Q: The target is an ATP-binding protein: MSEKLVIRKEATLEELDSILDAVEDFGEREDWPPAVLFKAKLAIEEMGINVAKHGRVDKAPHIEITVTSDPDALTIGIEDDGRPFDPLHDAPPPDLTSPIEDRPIGGLGIHFVREMMDEMTYRHEDGKNCLALTLNRVE

The starting nanobody, numbered sequentially, is: QVQLQESGGGLVQPGGSLRLSCAASGDTFSIRAAGWYRQSPGKQRELVATISRRGRAFHVYSVKGRFTISRENAKNAWYLQMNSLKPEDTGVYYCHALILGYRESWGQGTQVTVSS

Folding the sequences together gives this model.
């Protein structure tokens, strides 16, 4: 059976913590393998920080997290009403070869999440950035 | 490259405590998440606890309330405080890091033995 969690908050670091608590509780009720729960929380944290830091200049954007739990996989939807930003194409490539002090600070979490997820897609729809992440339920 | 070194294992009586330490060196900026795994003889390595780069901890159910992971960013180190130890906690404990590029680094392991 498919189960769903929907959370709507302002995209602040404080509210992100409450989102992560809710996702942990949901994943435990859904009996996710611990490694899957860990990856899901880490992905939400990295992308949520991105929304909080880069979504708007004048106020925190709103973020909606939708987690759908299926027997074989989970899907994480992340929507925000911030500035249009496609993390798959607009983020600069990571620089892992330069000294730490010379590396770009922004965008690193996006590339990490992209490599951690089994699937990652983006669309801009109805004034919202809509990101979909898929993680197979294999430990 | 990131290198990890554990310390703090040992022999302890049931109900006792140990504190494990993990020191990271090399490209530590690239660490996205840190944690501890353990392996009992004849069993698969299992997750025990994780901590994100913002300091958010996660503990598996079997150790909640007894173990506490923590992180000291200035020293590139994280710790596992293990209280109320039980014989089933016996095993080799490995520190673990998730690194940019979805790579992993593991320590050598430190033995924890809980017995009378």
């Amino acid at each position: 059976m498919s189960e769903k969690l929907v959370i709507r908050k302002e995209a602040t670091l404080e509210e992100l913590d409450s989102i992560l608590d809710a996702v942990e509780d949901f994943g435990e009720r859904e009996d996710w393998p611990p490694a899957v729960l860990f990856k899901a929380k880490l992905a939400i944290e990295e992308m949520g920080i991105n929304v909080a830091k880069h979504g708007r200049v004048d106020k925190a954007p709103h973020i909606e997290i939708t987690v759908t739990s299926d027997p074989d996989a989970l899907t994480i939807g992340i929507e925000d009403d911030g500035r249009p930003f496609d993390p798959l194409h607009d983020a600069p490539p990571p620089d892992l070869t330069s000294p730490i002090e010379d590396r770009p600070i922004g965008g690193l979490g996006i590339h990490f999440v992209r490599e951690m997820m089994d699937e990652m897609t983006y669309r801009h729809e109805d004034g919202k950035n809509c990101l979909a992440l898929t993680l197979n339920r294999v430990e | 490259q990131v290198q990890l070194q554990e310390s703090g294992g040992g022999l302890v009586q049931p109900g006792g405590s140990l504190r494990l330490s993990c020191a990271a060196s090399g490209d530590t900026f690239s660490i996205r998440a840190a944690g501890w795994y353990r392996q009992s003889p004849g069993k698969q390595r299992e997750l025990v606890a994780t901590i994100s780069r913002r300091g958010r901890a996660f503990h598996v159910y079997s150790v909640k309330g007894r173990f506490t992971i923590s992180r000291e960013n200035a020293k590139n180190a994280w710790y596992l405080q293990m209280n109320s130890l039980k014989p089933e906690d016996t095993g080799v404990y490995y520190c673990h890091a998730l690194i940019l590029g979805y790579r992993e680094s593991w320590g050598q392991g430190t033995q924890v033995t809980v017995s009378s």

A: All structures and binding effects here are computed predictions, not measurements.

Q: The first design is T50S/L100H. The binder's Thr50, in CDR2, touches the target's Phe38, and Leu100, in CDR3, touches Leu96 and Leu108. What happens?

A: The predicted effect is negative, so the starting design stays. Ser50 still meets Phe38, while His100 trades Leu108 for Pro94. Both replacements are more polar, which may suit these greasy partners less.

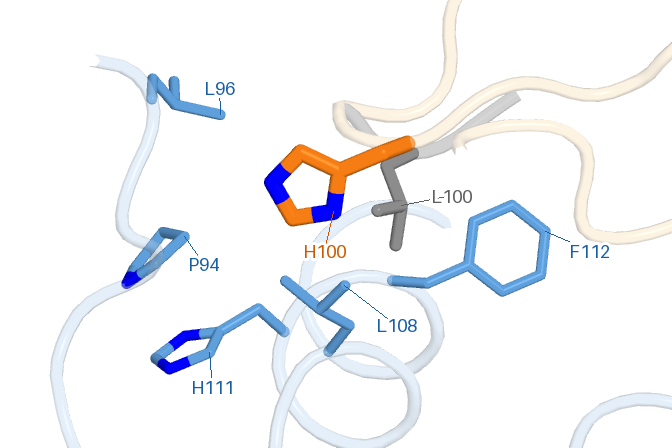
L100H near the target's Pro94, Leu96 and Leu108, with the old side chain gray, the new one orange and target residues blue. Each close-up shows one of several predicted models, with close polar atoms joined by dashes; only those that persist from model to model count as bonds in the text.

Q: What about F58Y in CDR2, where Phe58 rests against the target's Glu24 and Leu37?

A: The prediction is essentially unchanged, and the mutation is not kept. Tyr58 has the same partners, so the added hydroxyl seems to matter little.

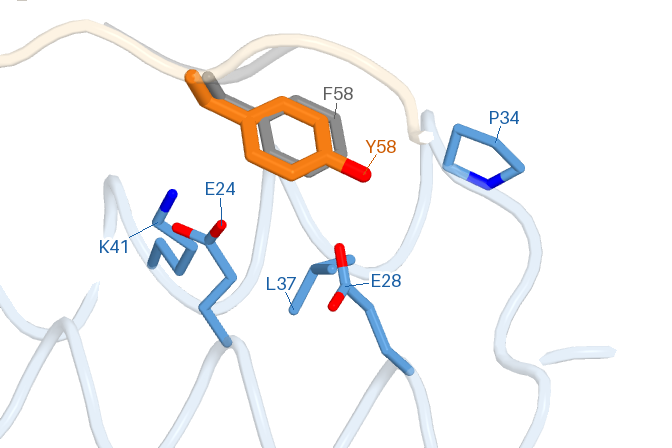
F58Y beside the target's Glu24 and Leu37.

Q: And R54Y/R56Y in CDR2? Arg54 forms salt bridges with the target's Asp17 and Glu45 and touches Ile49. Arg56 pairs with Asp17 and Asp21, touches Leu20 and lies near the like-charged Lys41.

A: The predicted effect is positive, making this the best design so far. Tyr54 lies against Glu45 and Ile49. Tyr56 hydrogen-bonds to Leu13's backbone and contacts Leu16, Asp17, Leu20 and Glu45. The binder's Phe58 gains Phe38, while its Arg53 loses a salt bridge to Glu46. Covering nonpolar helix surface and relieving repulsion probably outweigh the lost charge pairs, though neither mutation is isolated.

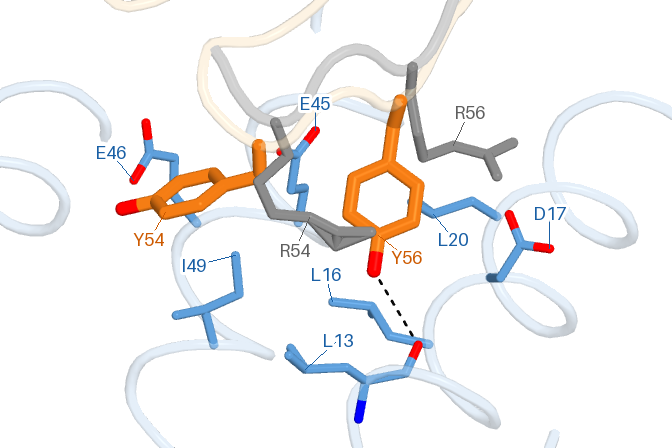
R54Y/R56Y among the target's Leu13, Leu16, Asp17, Leu20, Glu45 and Ile49.

Q: Next is A57T/F58Y/L98M/G101S. Ala57's backbone hydrogen-bonds to the target's Lys41, and Phe58 touches Glu24, Pro34, Leu37 and Phe38. In CDR3, Leu98 meets Phe38 and Phe112, and Gly101 grazes Glu115.

A: All four carry forward, because the predicted effect is positive. Their partners stay the same, except that Ser101 also brushes Leu96, and the binder's Tyr102 loses a contact with Phe112. The contacts don't explain the gain.

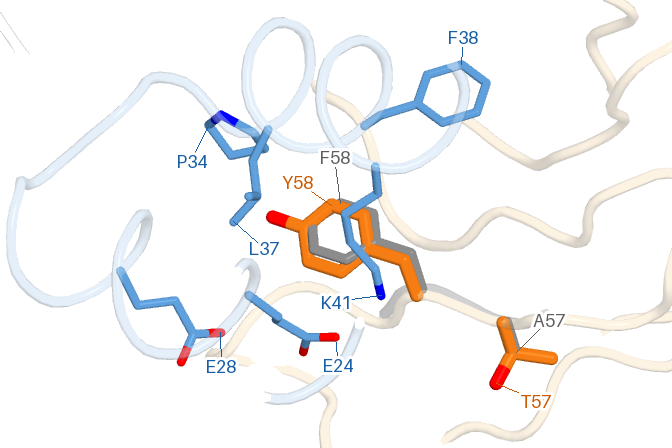
A57T/F58Y near the target's Glu24, Pro34, Leu37, Phe38 and Lys41.

Q: What does Y54K do, given that Tyr54 lies against the target's Glu45 and Ile49?

A: It has a strongly negative predicted effect and is dropped. No reliable binding arrangement emerges. Lysine could in principle pair with Glu45, but probably cannot replace the ring's broad contact.

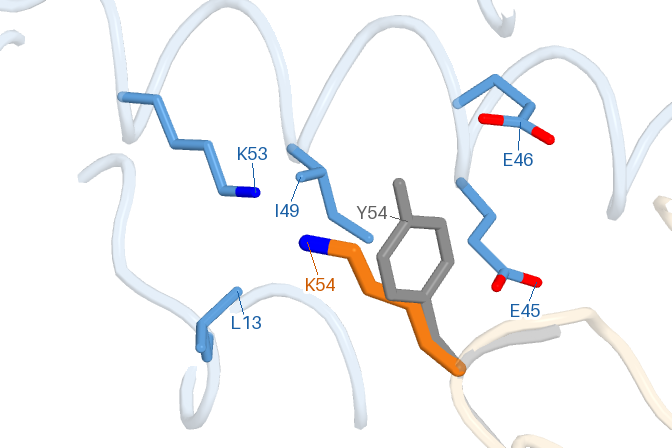
Y54K overlaid on the earlier pose, near the target's Glu45 and Ile49.

Q: Consider R32Q/A33I/Y56K/S101K. In CDR1, Arg32 pairs with the target's Glu46 and touches Phe112, and Ala33 meets Phe38 and Leu42. Tyr56 sits by Leu13, Leu16 and Leu20, while Ser101 skims Leu96 and Glu115.

A: Strongly negative is the prediction, so none is kept. The binder's placement becomes uncertain. Losing the salt bridge, crowding position 33 or removing the Tyr56 ring could each contribute.

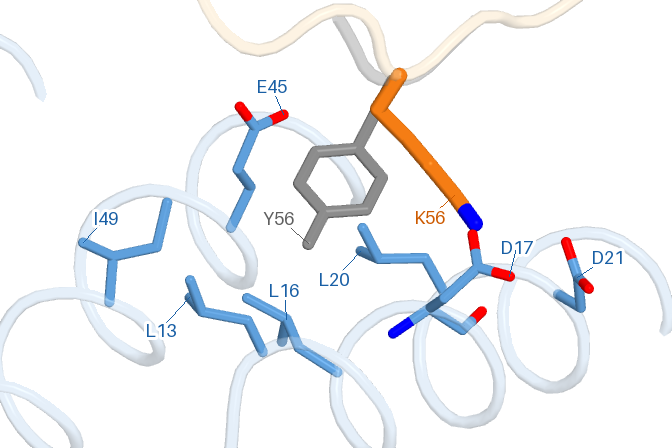
Y56K overlaid on the earlier pose, near the target's Leu13, Leu16, Asp17 and Leu20.

Q: How does Y58K fare? Tyr58 covers the target's Glu24, Pro34, Leu37 and Phe38.

A: This mutation alone has a strongly negative predicted effect and is discarded. The complex cannot be modelled with confidence. Despite the nearby glutamate, this largely nonpolar patch seems to need a ring more than a charge.

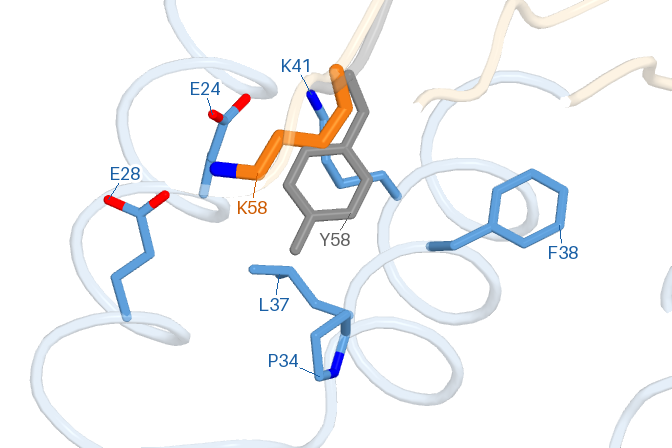
Y58K overlaid on the earlier pose, near the target's Glu24, Pro34, Leu37 and Phe38.

Q: Now T50L/S52F/S101I/Y102F. Thr50 touches the target's Phe38, Ser52 hydrogen-bonds to Glu45, and Ser101 brushes Leu96 and Glu115. Tyr102 hydrogen-bonds to Lys39 and contacts Glu115 and Met116.

A: The predicted effect is strongly negative, leaving the best design so far in place. There is no trustworthy pose to inspect. Bulk at 50 and 52 may crowd the interface, and Phe52 cannot make serine's hydrogen bond, but the cause is unresolved.

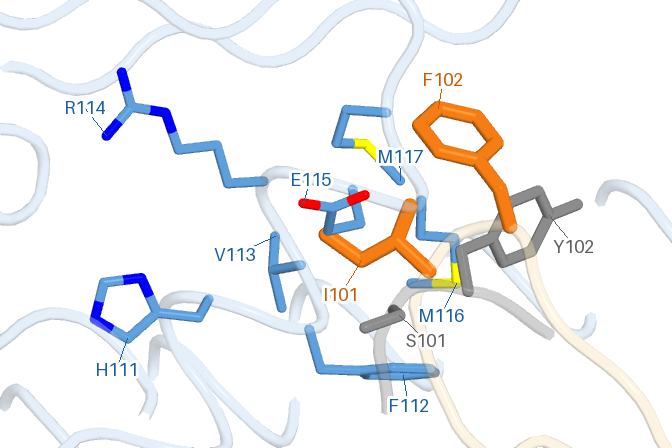
S101I/Y102F overlaid on the earlier pose, near the target's Phe112, Glu115 and Met116.

Q: What about Y102A, which removes the ring touching the target's Lys39, Glu115 and Met116?

A: Here the predicted effect is positive, and this becomes the best design so far. Ala102 keeps Glu115 and Met116 but gives up Lys39. That hydrogen bond appears dispensable. A smaller side chain may let CDR3 settle more easily, though the contacts don't show why.

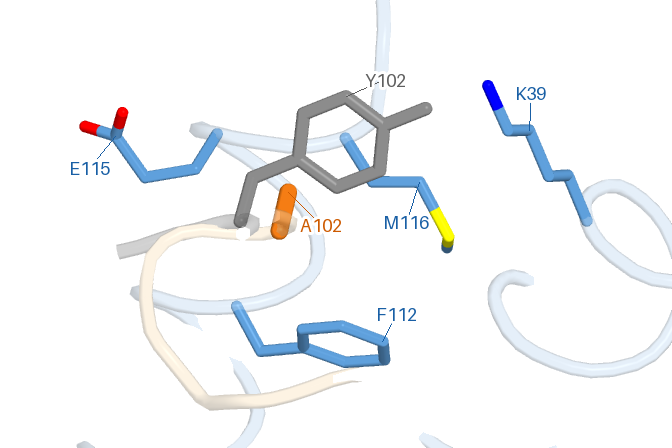
Y102A beside the target's Lys39, Glu115 and Met116.

Q: Then comes R32Y/Y58F/M98L/R103G. Arg32 pairs with the target's Glu46, Tyr58 covers the Pro34 patch, and Met98 touches Phe38 and Phe112. The binder's Arg103 has no stable partner.

A: With a negative predicted effect, this design is set aside. Tyr32 hydrogen-bonds to Glu46 and touches Leu42, Gly109 and Phe112. Phe58 and Leu98 keep the same partners, but the binder's Phe29 loses Ile100, and Ala33 loses Phe38 and Leu42. The bulky tyrosine may displace CDR1, besides costing a salt bridge.

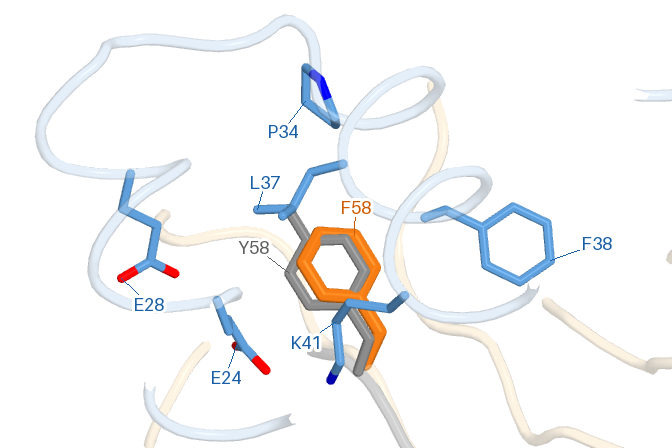
Y58F against the target's Glu24, Pro34, Leu37 and Phe38.

Q: And R32S/T57E/Y58G/S101T? Arg32 pairs with the target's Glu46, Thr57's backbone bonds to Lys41, Tyr58 covers the Pro34 patch, and Ser101 grazes Glu115.

A: The predicted effect is strongly negative, and nothing carries forward. Ser32 retains only Phe112, Glu57 and Gly58 make just glancing contacts, and Thr101 still grazes Glu115. The binder's framework residues Leu47 and Val60 come away from Pro34. Removing the ring plausibly loosens this whole side, although the lost polar bonds may also matter.

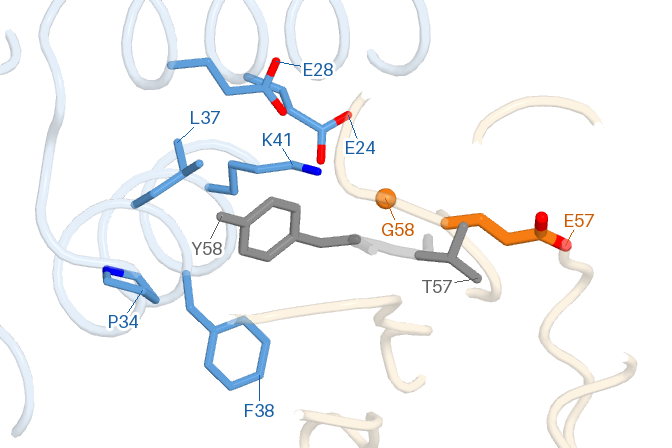
T57E/Y58G near the target's Glu24, Pro34, Phe38 and Lys41.

Q: What of T28I/R32Y/Y56R/Y58F? Thr28, in CDR1, has no lasting contact. Arg32 pairs with the target's Glu46, Tyr56 reaches Leu13 and Leu16, and Tyr58 covers the Pro34 patch.

A: These are dropped, as their predicted effect is strongly negative. Ile28 finds no partner, and Tyr32 hydrogen-bonds to Glu46. Arg56 regains salt bridges to Asp17 and Asp21, but leaves Leu13 and Leu16 and sits near Lys41. Phe58 loses Pro34 and Phe38, and Thr57 loses its bond to Lys41. Arginine may shift CDR2 away from its nonpolar contacts.

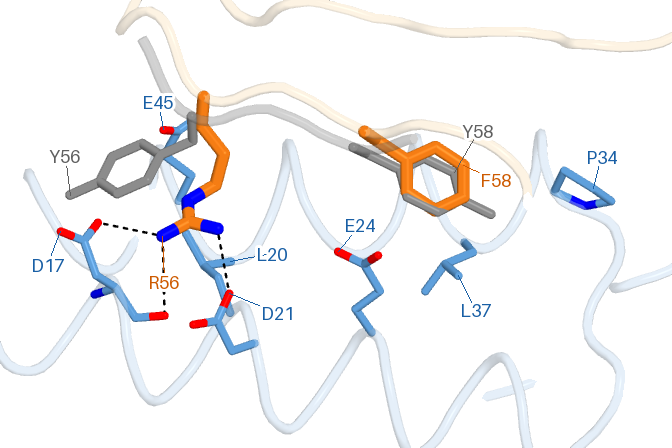
Y56R/Y58F near the target's Asp17, Leu20, Asp21, Glu24 and Leu37.

Q: How about Y56D/L100I? Tyr56 lies among the target's Leu13, Leu16, Asp17, Leu20 and Glu45, and Leu100 now touches Leu108 and His111.

A: The pair gives a strongly negative predicted effect and is not kept. No dependable pose results. Aspartate would bring negative charge beside Asp17 and Glu45 while uncovering the leucines, though Ile100 may contribute too.

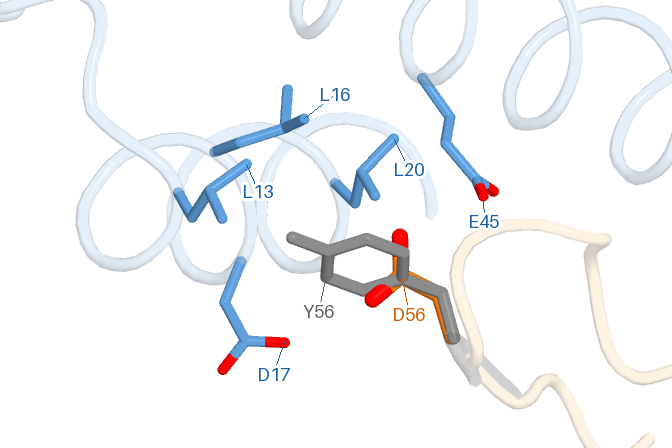
Y56D overlaid on the earlier pose, near the target's Leu16, Asp17, Leu20 and Glu45.

Q: Take T50N/R53K in CDR2. Thr50 touches the target's Phe38, and Arg53 only skims Glu46.

A: The predicted effect is negative, so the best design so far stands. Lys53 has no steady partner. Asn50 still meets Phe38, but the binder's Leu47 and Met98 no longer do, suggesting that a polar amide disturbs this hydrophobic cluster.

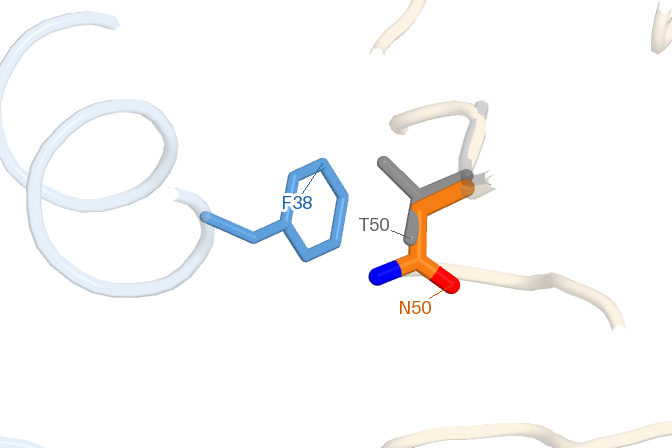
T50N beside the target's Phe38.

Q: What happens with Y54T/Y58H? Tyr54 rests on the target's Glu45 and Ile49, and Tyr58 on Glu24, Pro34, Leu37 and Phe38.

A: The prediction is strongly negative, and both are discarded. Thr54 hydrogen-bonds to Glu45 and His58 to Glu24, but their nonpolar partners are gone, and Tyr56 loses Leu13 and Leu16. The new polar bonds apparently cannot repay the lost packing.

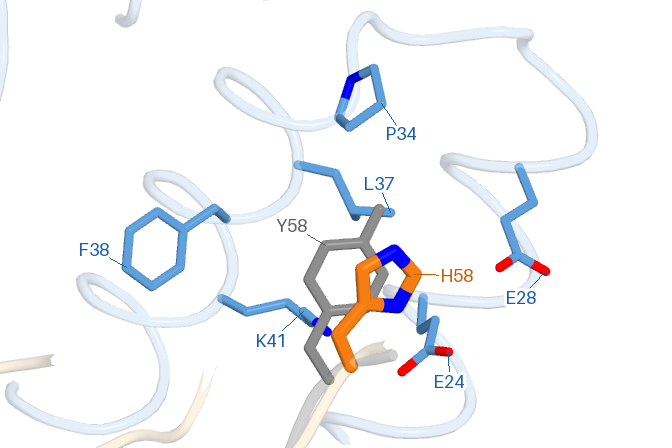
Y58H near the target's Glu24, Pro34, Leu37 and Phe38.

Q: And Y54F/Y58R, with the same tyrosines starting against the target's Ile49 and Pro34 patches?

A: Its predicted effect is strongly negative, so neither is adopted. Phe54 keeps Glu45 and Ile49 and adds Glu46. Arg58 forms salt bridges with Glu24 and Glu28, but loses Pro34 and Phe38 and approaches Lys41, whose bond to Thr57 disappears. Arginine is the likelier cause, given the result with lysine here.

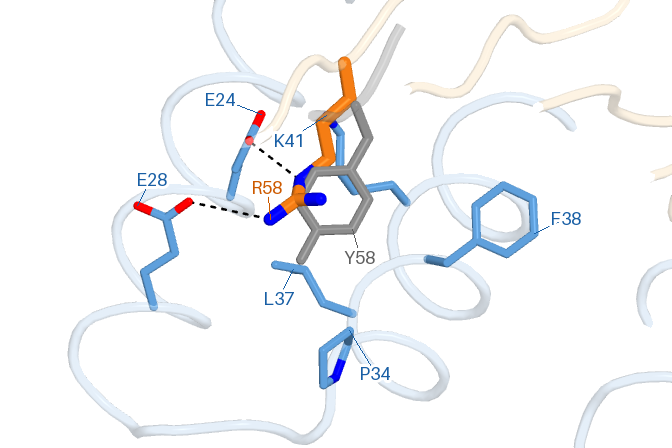
Y58R near the target's Glu24, Glu28, Leu37 and Lys41.

Q: Which design is best overall?

A: The one carrying R54Y/R56Y/A57T/F58Y/L98M/G101S/Y102A, predicted to be far better than the start, with a confidently modelled interface: QVQLQESGGGLVQPGGSLRLSCAASGDTFSIRAAGWYRQSPGKQRELVATISRYGYTYHVYSVKGRFTISRENAKNAWYLQMNSLKPEDTGVYYCHAMILSARESWGQGTQVTVSS

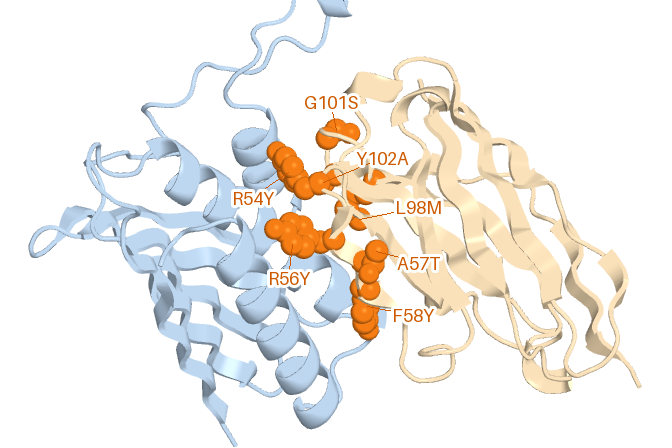
The final complex, with the target pale blue, the binder pale orange and the mutated side chains as orange spheres.

Q: What does this target want from a binder?

A: The predictions favor aromatic rings in CDR2 covering the nonpolar parts of its helices: Tyr54 against Ile49, Tyr56 against Leu16 and Leu20 with a hydrogen bond to Leu13's backbone, and tyrosine or phenylalanine at 58 over Pro34, Leu37 and Phe38.

The target's Phe38 is surrounded by the binder's small Ala33 and Thr50 and hydrophobic Leu47 and Met98. In CDR3, the predictions favor keeping Leu100 against Leu108, and alanine over tyrosine at 102. The best design also retains polar links from the binder's Arg32 to Glu46, Ser52 to Glu45, Thr57's backbone to Lys41, and Lys64 to Glu24 and Glu28.

The main thing to avoid is trading the rings at 54, 56 or 58 for charged or small side chains, however inviting the nearby acidic residues look. Replacing Arg32 or Thr50, or enlarging Ala33 or Ser52, also looks unfavorable, though that evidence comes only from combined mutations.